# Mutating a nanobody against a Pseudomonas fluorescens gp53-like protein

The nanobody in this review covered a patch of strands and neighboring loops on a gp53-like domain-containing protein from Pseudomonas fluorescens. The surface mixed exposed hydrophobic side chains with polar groups and acidic residues. The structures and binding outcomes here are all predictions, with no affinity measurements behind them.

Target sequence: MAANGWRLDKATGLLEQWGSGFCGAESTSAAIDFPTPFAEVYNCFGNKVTPNNQDNDGNASGALAISATQYQLFNDSFTFGATIHWRALGKAPGY

Starting nanobody: EVQLVESGGGLVQAGGSLRLSCVASGISISRSLLAWYRQPPGNERDWVATIFRSSTNYADSVKGRFTVSRDNAKNTLYLQMNSLEPEDTATYYCWDFYHRIWGQGTLVTVSS

Backbone model:
């Protein structure tokens, strides 16, 4: 499980955040708070950990910003839950 | 072309119930990652609920009062809203995360 974190470029107000979490098969996670709030999310994306090329179900997985303050993980694998690693980019408050 | 069309909004007294519909075309809602959002007057859009497969998730402000469901044969997403409060007054939108498409919205007004 990777540490959650964030970085602010104070010159531009660009806020980058990252983390990971588990998401069960054919489900979404509950709403999860970003480590620090955005004013506006530009992108949020993720991918499941695949230790080799044996993920045969080919289903979508990732992360979604549902608001400026929260995200969800999703995993469409029929058989397996997975750890999803995610990143988000956006505008920090006050810029 | 993907389209989402919301309906079912209206005026309702506090404590009442209302069911919204979102009819989809150009996608299969059974395979889509869909959400309801709402925009209170003069405010930004707020997330309400997400449905994906059999998984549903709700904003804390609506848990226990709102239920999202779908009818795959009609390609329609529903939002059942119970125990409505004046703070639920908003334009309600359905959203497709994959295609990044909004519907036109349907207005719900909850009078005190």
């Amino acid at each position: 499980m990777a540490a959650n974190g964030w970085r602010l470029d104070k010159a531009t107000g660009l806020l980058e955040q990252w983390g990971s979490g588990f998401c069960g098969a054919e489900s979404t996670s509950a709403a999860i708070d970003f480590p620090t709030p955005f004013a506006e999310v530009y992108n949020c994306f993720g991918n499941k950990v695949t230790p080799n090329n044996q993920d045969n179900d080919g289903n979508a997985s990732g992360a979604l910003a549902i608001s400026a303050t929260q995200y969800q993980l999703f995993n469409d694998s029929f058989t397996f839950g997975a750890t999803i690693h995610w990143r988000a980019l956006g505008k920090a408050p006050g810029y | 072309e993907v389209q989402l069309v919301e309906s079912g909004g209206g005026l309702v007294q506090a404590g009442g119930s209302l069911r919204l519909s979102c009819v989809a075309s150009g996608i299969s809602i059974s395979r889509s990652l869909l959400a309801w959002y709402r925009q209170p007057p003069g405010n930004e859009r707020d997330w309400v609920a997400t449905i994906f497969r059999s998984s549903t998730n709700y904003a804390d402000s609506v848990k226990g009062r709102f239920t999202v469901s779908r009818d795959n044969a009609k390609n329609t997403l529903y939002l059942q809203m119970n125990s409505l409060e004046p703070e639920d007054t908003a334009t309600y939108y359905c959203w497709d995360f994959y295609h990044r498409i909004w519907g036109q919205g349907t207005l719900v007004t909850v009078s005190s």

Numbering is sequential along each chain and follows no antibody scheme. Every mutation was made in the binder, on the best design so far, and judged against that design.

## Design 1: F97->Y and Y98->H

The bottom line on F97->Y and Y98->H, both in CDR3, was that predicted binding was unaffected. F97 had rested against target L64 and I66; tyrosine kept L64 and traded I66 for F74. Y98 had only grazed target A60 and F74, and histidine found no lasting partner. Keeping an aromatic ring at 97 probably preserved the hydrophobic fit. The pair was not kept.

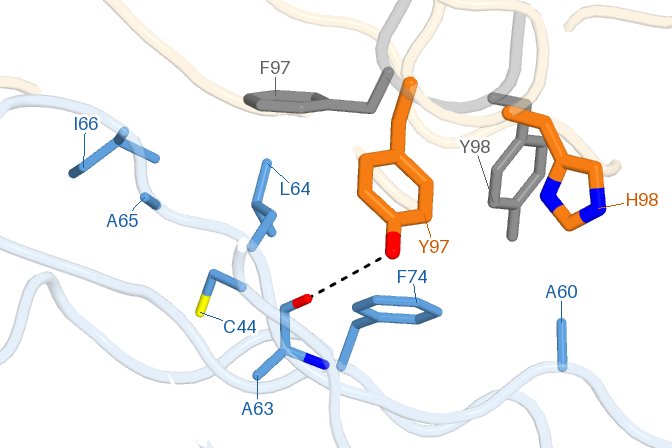
F97->Y and Y98->H near target L64, I66 and F74, with old side chains in gray, new ones in orange and target residues in blue. In every panel, a dashed line is a polar contact in that particular model; the text follows the consensus of the predictions, so the two can differ.

## Design 2: L33->H, T50->D and R53->K

With L33->H in CDR1 and T50->D and R53->K in CDR2, predicted binding deteriorated sharply, and the binder could not be placed reliably. L33 had lain against target L64 and F74, T50 had hydrogen-bonded to target Q72, and R53 had formed a salt bridge with target D76. Lysine conserved the charge, so the added polarity at 33 and new charge at 50 were likelier causes, though neither was isolated.

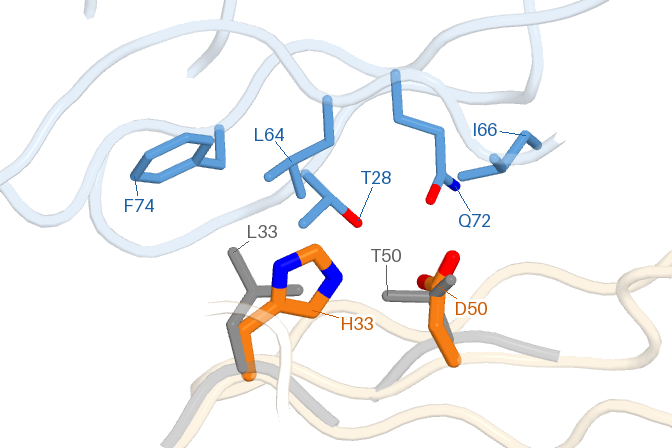
L33->H and T50->D, laid onto the earlier design's pose, near target L64, Q72 and F74.

## Design 3: F52->N, R53->T and S55->N

After F52->N, R53->T and S55->N in CDR2, the binder showed a large loss in predicted affinity and had no dependable pose. F52 had covered target S27, T28 and D76, while S55 had hydrogen-bonded to target T28. The mutations removed a ring, a positive charge and a small hydroxyl side chain together, so their separate costs stayed unknown.

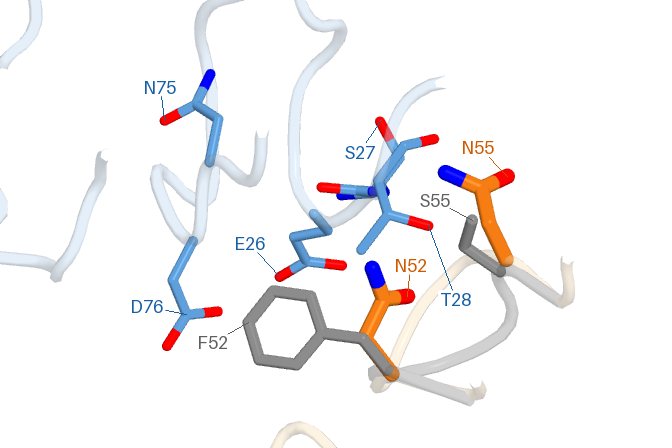
F52->N and S55->N, laid onto the earlier design's pose, near target S27, T28 and D76.

## Design 4: F97->I

F97->I weakened predicted binding and was dropped. Isoleucine still met target L64 but missed I66, and the binder's framework residue Y37 also stopped leaning on target I66. Hydrophobicity alone seemed insufficient here, since the shorter, branched side chain covered less of the patch than a ring did.

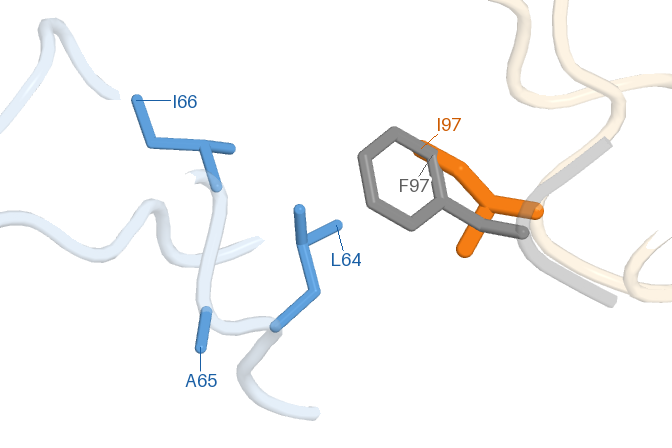
F97->I beside target L64, A65 and I66.

## Design 5: R53->G

When introduced into this binder, R53->G impaired predicted binding. Arginine had lain along target E26 and paired with D76, whereas glycine only brushed E26. The binder's R31 took up a salt bridge with target D76, evidently without making up the loss. This acidic spot appeared to prefer a long, positive side chain at 53.

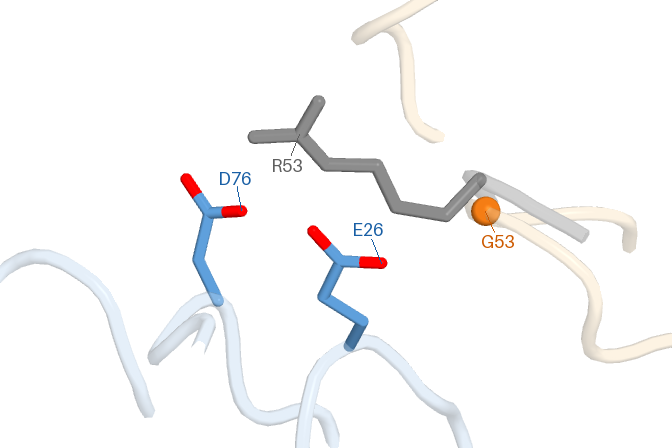
R53->G near target E26 and D76.

## Design 6: L33->F

For L33->F, the bottom line was essentially unchanged predicted binding. Phenylalanine retained leucine's contacts with target L64 and F74 and also reached T28. The site apparently had room for a larger hydrophobe but did not reward it, so leucine stayed.

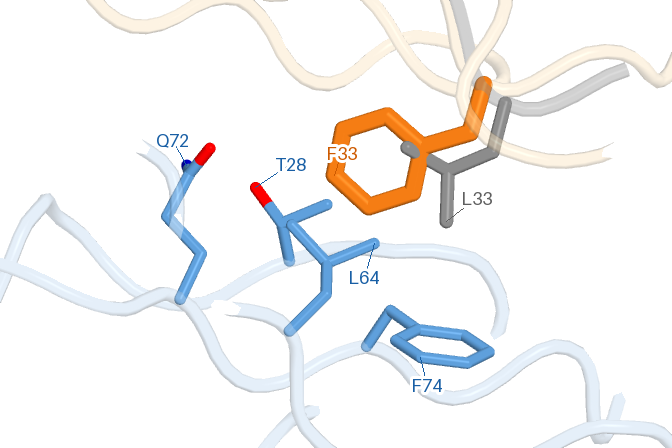
L33->F among target T28, L64, Q72 and F74.

## Design 7: T50->G

With T50->G, predicted binding fell far below that of the best design so far, and no trustworthy pose emerged. Threonine had both touched and hydrogen-bonded to target Q72. Glycine could supply neither interaction and may also have loosened the binder's backbone. This lone mutation marked T50 as important despite its small size.

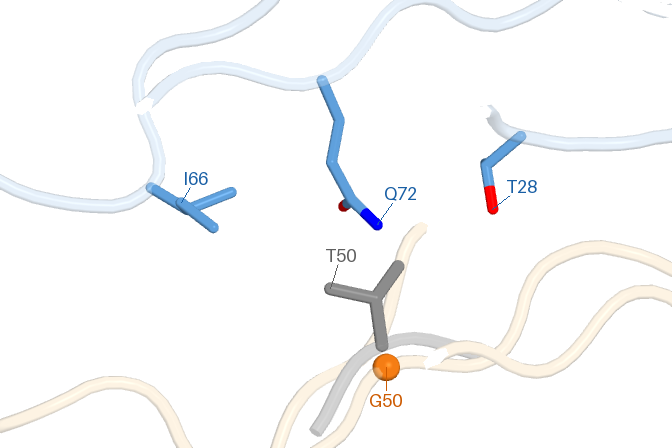
T50->G near target T28, I66 and Q72.

## Design 8: L33->K

After L33->K, the binder lost much of its predicted affinity, and its placement became uncertain. Lysine would have brought a charge against target L64 and F74, which could offer it no ionic partner. The tolerance of leucine and phenylalanine suggested that nonpolar character mattered more here than exact size.

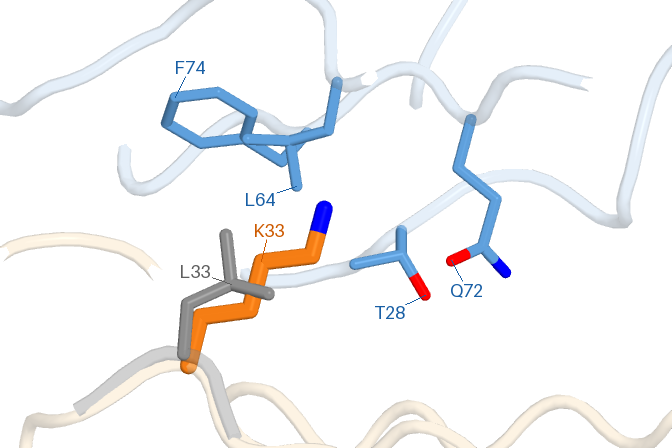
L33->K, laid onto the earlier design's pose, near target L64 and F74.

## Design 9: F52->Y and Y98->F

F52->Y and Y98->F left predicted binding about where it was. Tyrosine preserved the ring's contacts with target S27, T28 and D76 and added F74. Phenylalanine at 98 settled against target F74, which tyrosine had only skimmed. These conservative aromatic swaps added contact without a clear benefit, and were not kept.

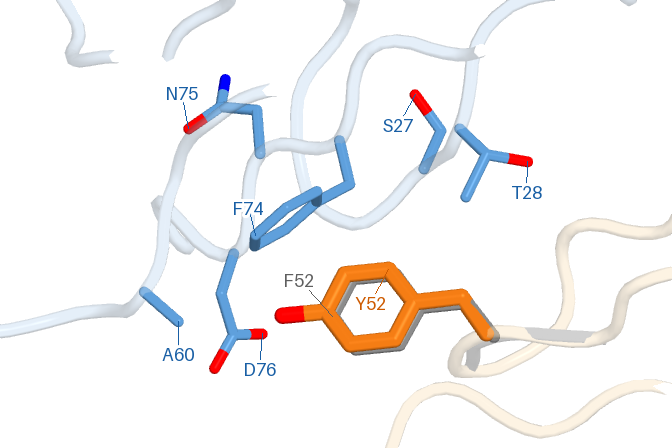
F52->Y near target S27, T28, F74 and D76.

## Design 10: F52->M and R53->K

Introduced together, F52->M and R53->K had no clear effect on predicted binding. Methionine kept phenylalanine's partners and extended to target F74 and N75, while lysine maintained the salt bridge to target D76. Binder residues Y37 and F97 lost their side-chain contact with target I66. A long, flexible hydrophobe seemed able to stand in for the ring, but the starting design remained the best design so far.

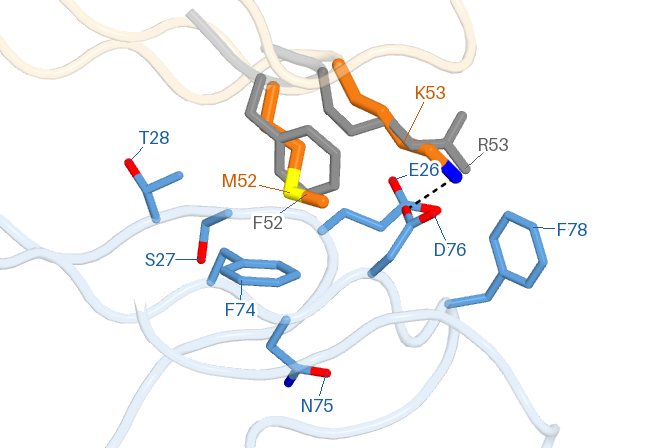
F52->M and R53->K near target E26, S27, T28, F74 and D76.

## Design 11: R53->K, N57->H and Y98->K

The bottom line on R53->K, N57->H and Y98->K was improved predicted binding, and all three were carried forward. K53 preserved the salt bridge to target D76, and K98 made no persistent contact. In CDR2, N57 had hydrogen-bonded to target T28 and the S29 backbone. Histidine kept those bonds, added the T28 backbone and laid its ring along target T28, S29 and A30. That blend of polar and surface contact was a plausible source of the gain, but it was not tested alone.

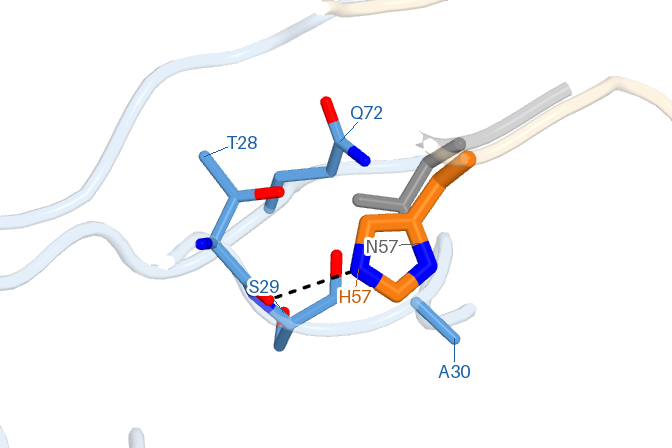
N57->H beside target T28, S29 and A30.

## Design 12: S54->R

With S54->R in CDR2, predicted binding improved over the best design so far, and the mutation was retained. Serine had had no regular partner. Arginine lay along target E26, formed a salt bridge with it and hydrogen-bonded to the backbone of target F78. The backbones of binder R54 and target E26 also hydrogen-bonded. Although H57 lost its bond to the target T28 side chain, arginine's reach and charge seemed to more than compensate.

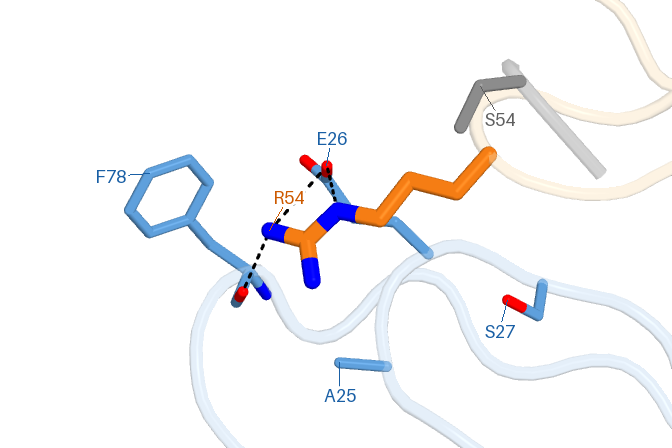
S54->R near target A25, E26, S27 and F78.

## Design 13: K53->R and H57->N

After the reversions K53->R and H57->N, the binder showed a loss in predicted affinity. Arginine still paired with target D76. Asparagine hydrogen-bonded along target T28 to A30 but lacked the ring's surface contact, and binder R54 lost its bond to target F78. The result supported keeping K53 and H57 together, without separating their contributions.

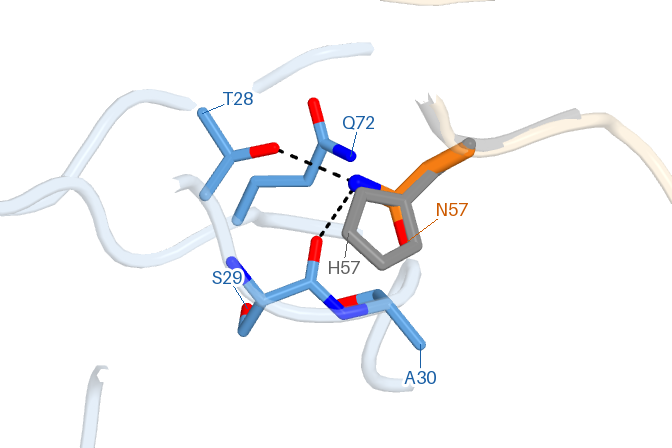
H57->N beside target T28, S29 and A30.

## Design 14: R54->T, H57->F and F97->L

R54->T, H57->F and F97->L greatly weakened predicted binding, leaving no credible pose. Threonine could not form a salt bridge with target E26, phenylalanine's ring could not hydrogen-bond to the target backbone at T28 and S29, and leucine offered less surface to target L64 and I66. Any of these could have contributed.

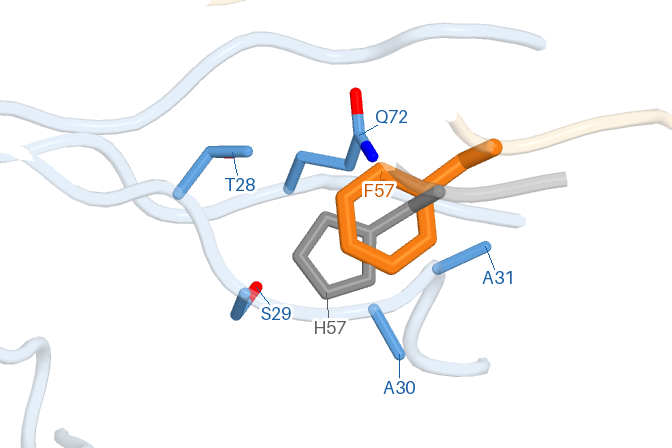
H57->F near target T28, S29, A30 and A31.

## Design 15: I29->V and R100->N

When introduced into this binder, I29->V in CDR1 and R100->N in CDR3 improved predicted binding, and both were kept. Neither position touched the target consistently, before or after. Elsewhere, binder W95 gained contact with target L64, and F97 shifted from target I66 to F74. An indirect adjustment of the loops was possible, but the contacts did not explain the gain.

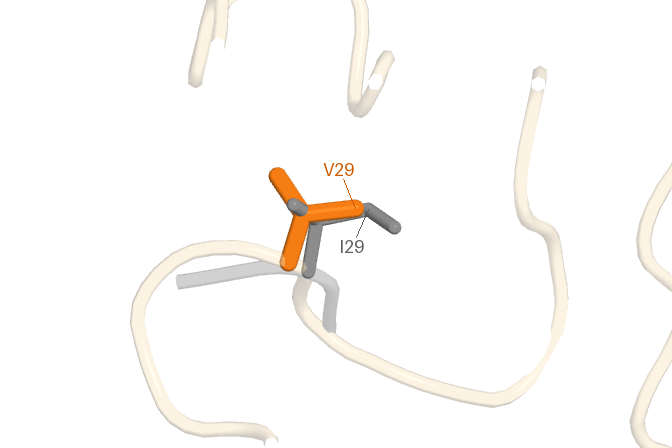
I29->V, with no target residue close enough to be drawn.

## Design 16: F52->L

The bottom line on F52->L was far poorer predicted binding, with no reliable placement. F52 had spanned target E26, S27, T28 and D76. Tyrosine and methionine had been tolerated in earlier combinations, so phenylalanine itself did not seem essential. Leucine's shorter, forked shape may have been unable to spread across this surface.

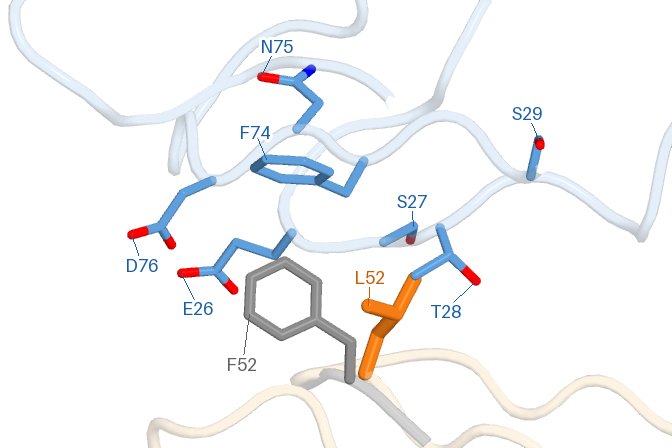
F52->L, laid onto the earlier design's pose, near target E26, S27, T28 and D76.

## Design 17: T56->A

With T56->A, predicted binding persisted much as before. Although this CDR2 position sat between contacting residues, neither threonine nor alanine engaged the target, which probably explained the indifference. Threonine stayed.

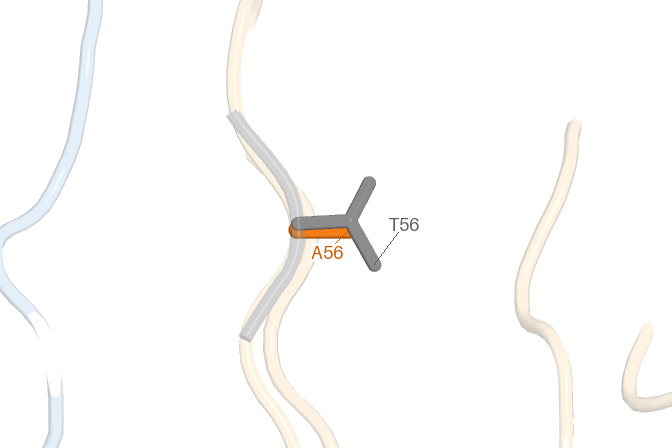
T56->A, with no target residue close enough to be drawn.

## Design 18: K53->R, R54->S and H57->N

After K53->R, R54->S and H57->N restored the original CDR2, predicted affinity fell far below that of the best design so far. R53 still paired with target D76, and N57 hydrogen-bonded along target T28 to A30 without histidine's ring contact. Serine bonded to the target E26 backbone but lost the salt bridge and the link to target F78. The drop exceeded that of Design 13, consistent with R54 mattering, although the two backgrounds differed.

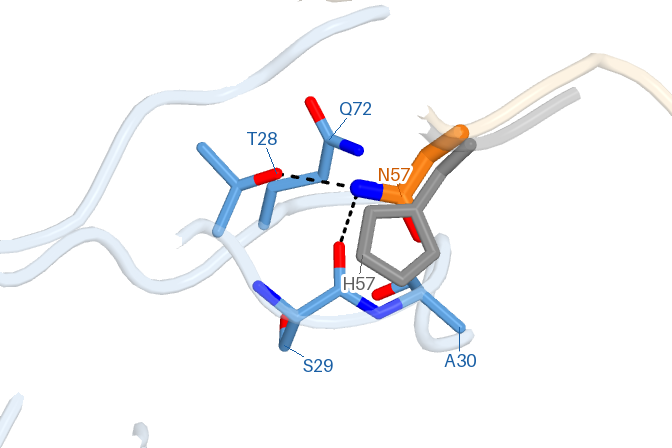
H57->N near target T28, S29, A30 and Q72.

## Design 19: H57->L and F97->K

H57->L and F97->K severely weakened predicted binding, and the pose could not be established. Leucine gave up histidine's hydrogen bonds to the target backbone at T28 and S29. Lysine put a charge where F97 had met target L64 and F74. Both were plausible mismatches, and neither was isolated.

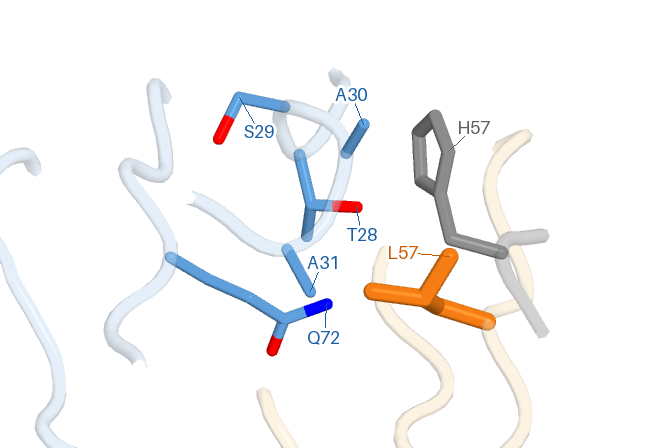
H57->L near target T28, S29, A30 and A31.

## The resulting binder

Design 15 was the best overall, carrying I29->V, R53->K, S54->R, N57->H, Y98->K and R100->N. It was predicted to bind far better than the starting nanobody, with a confidently modelled interface.

Final sequence: EVQLVESGGGLVQAGGSLRLSCVASGISVSRSLLAWYRQPPGNERDWVATIFKRSTHYADSVKGRFTVSRDNAKNTLYLQMNSLEPEDTATYYCWDFKHNIWGQGTLVTVSS

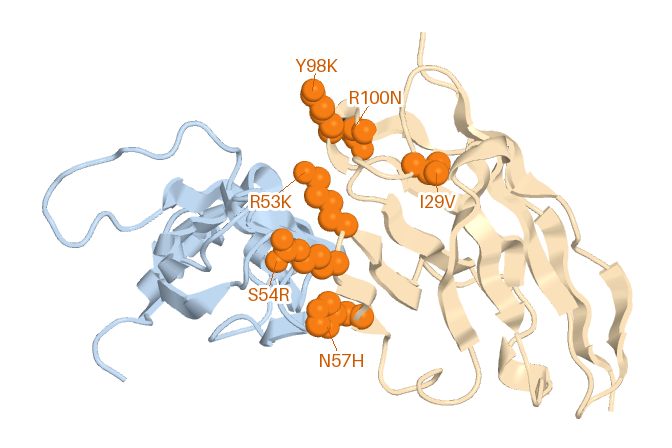
The whole final complex, with the target in pale blue, the binder in pale orange and side chains that differ from the start as orange spheres.

## What the predictions favored on this target

Over target L64 and F74, the predictions favored a hydrophobe at binder position 33, either leucine or phenylalanine, and an aromatic ring at 97. Binder W95 also met target L64, while framework residues Y37 and W47 engaged target I66; these three were never mutated.

CDR2 carried most of the polar interface. The predictions favored threonine at 50 for target Q72, a ring or possibly methionine at 52, a long positive side chain at 53 for target D76, and arginine at 54 for target E26. Along target T28 to A30, the best design used serine at 55 and histidine at 57, though neither was varied alone.

The clearest mutations to avoid were lysine at 33, glycine at 50 or 53, leucine at 52 and isoleucine at 97, each of which lowered predicted binding by itself. Nonpolar replacements at 57 and a charge at 97 also fared poorly, but only in combinations.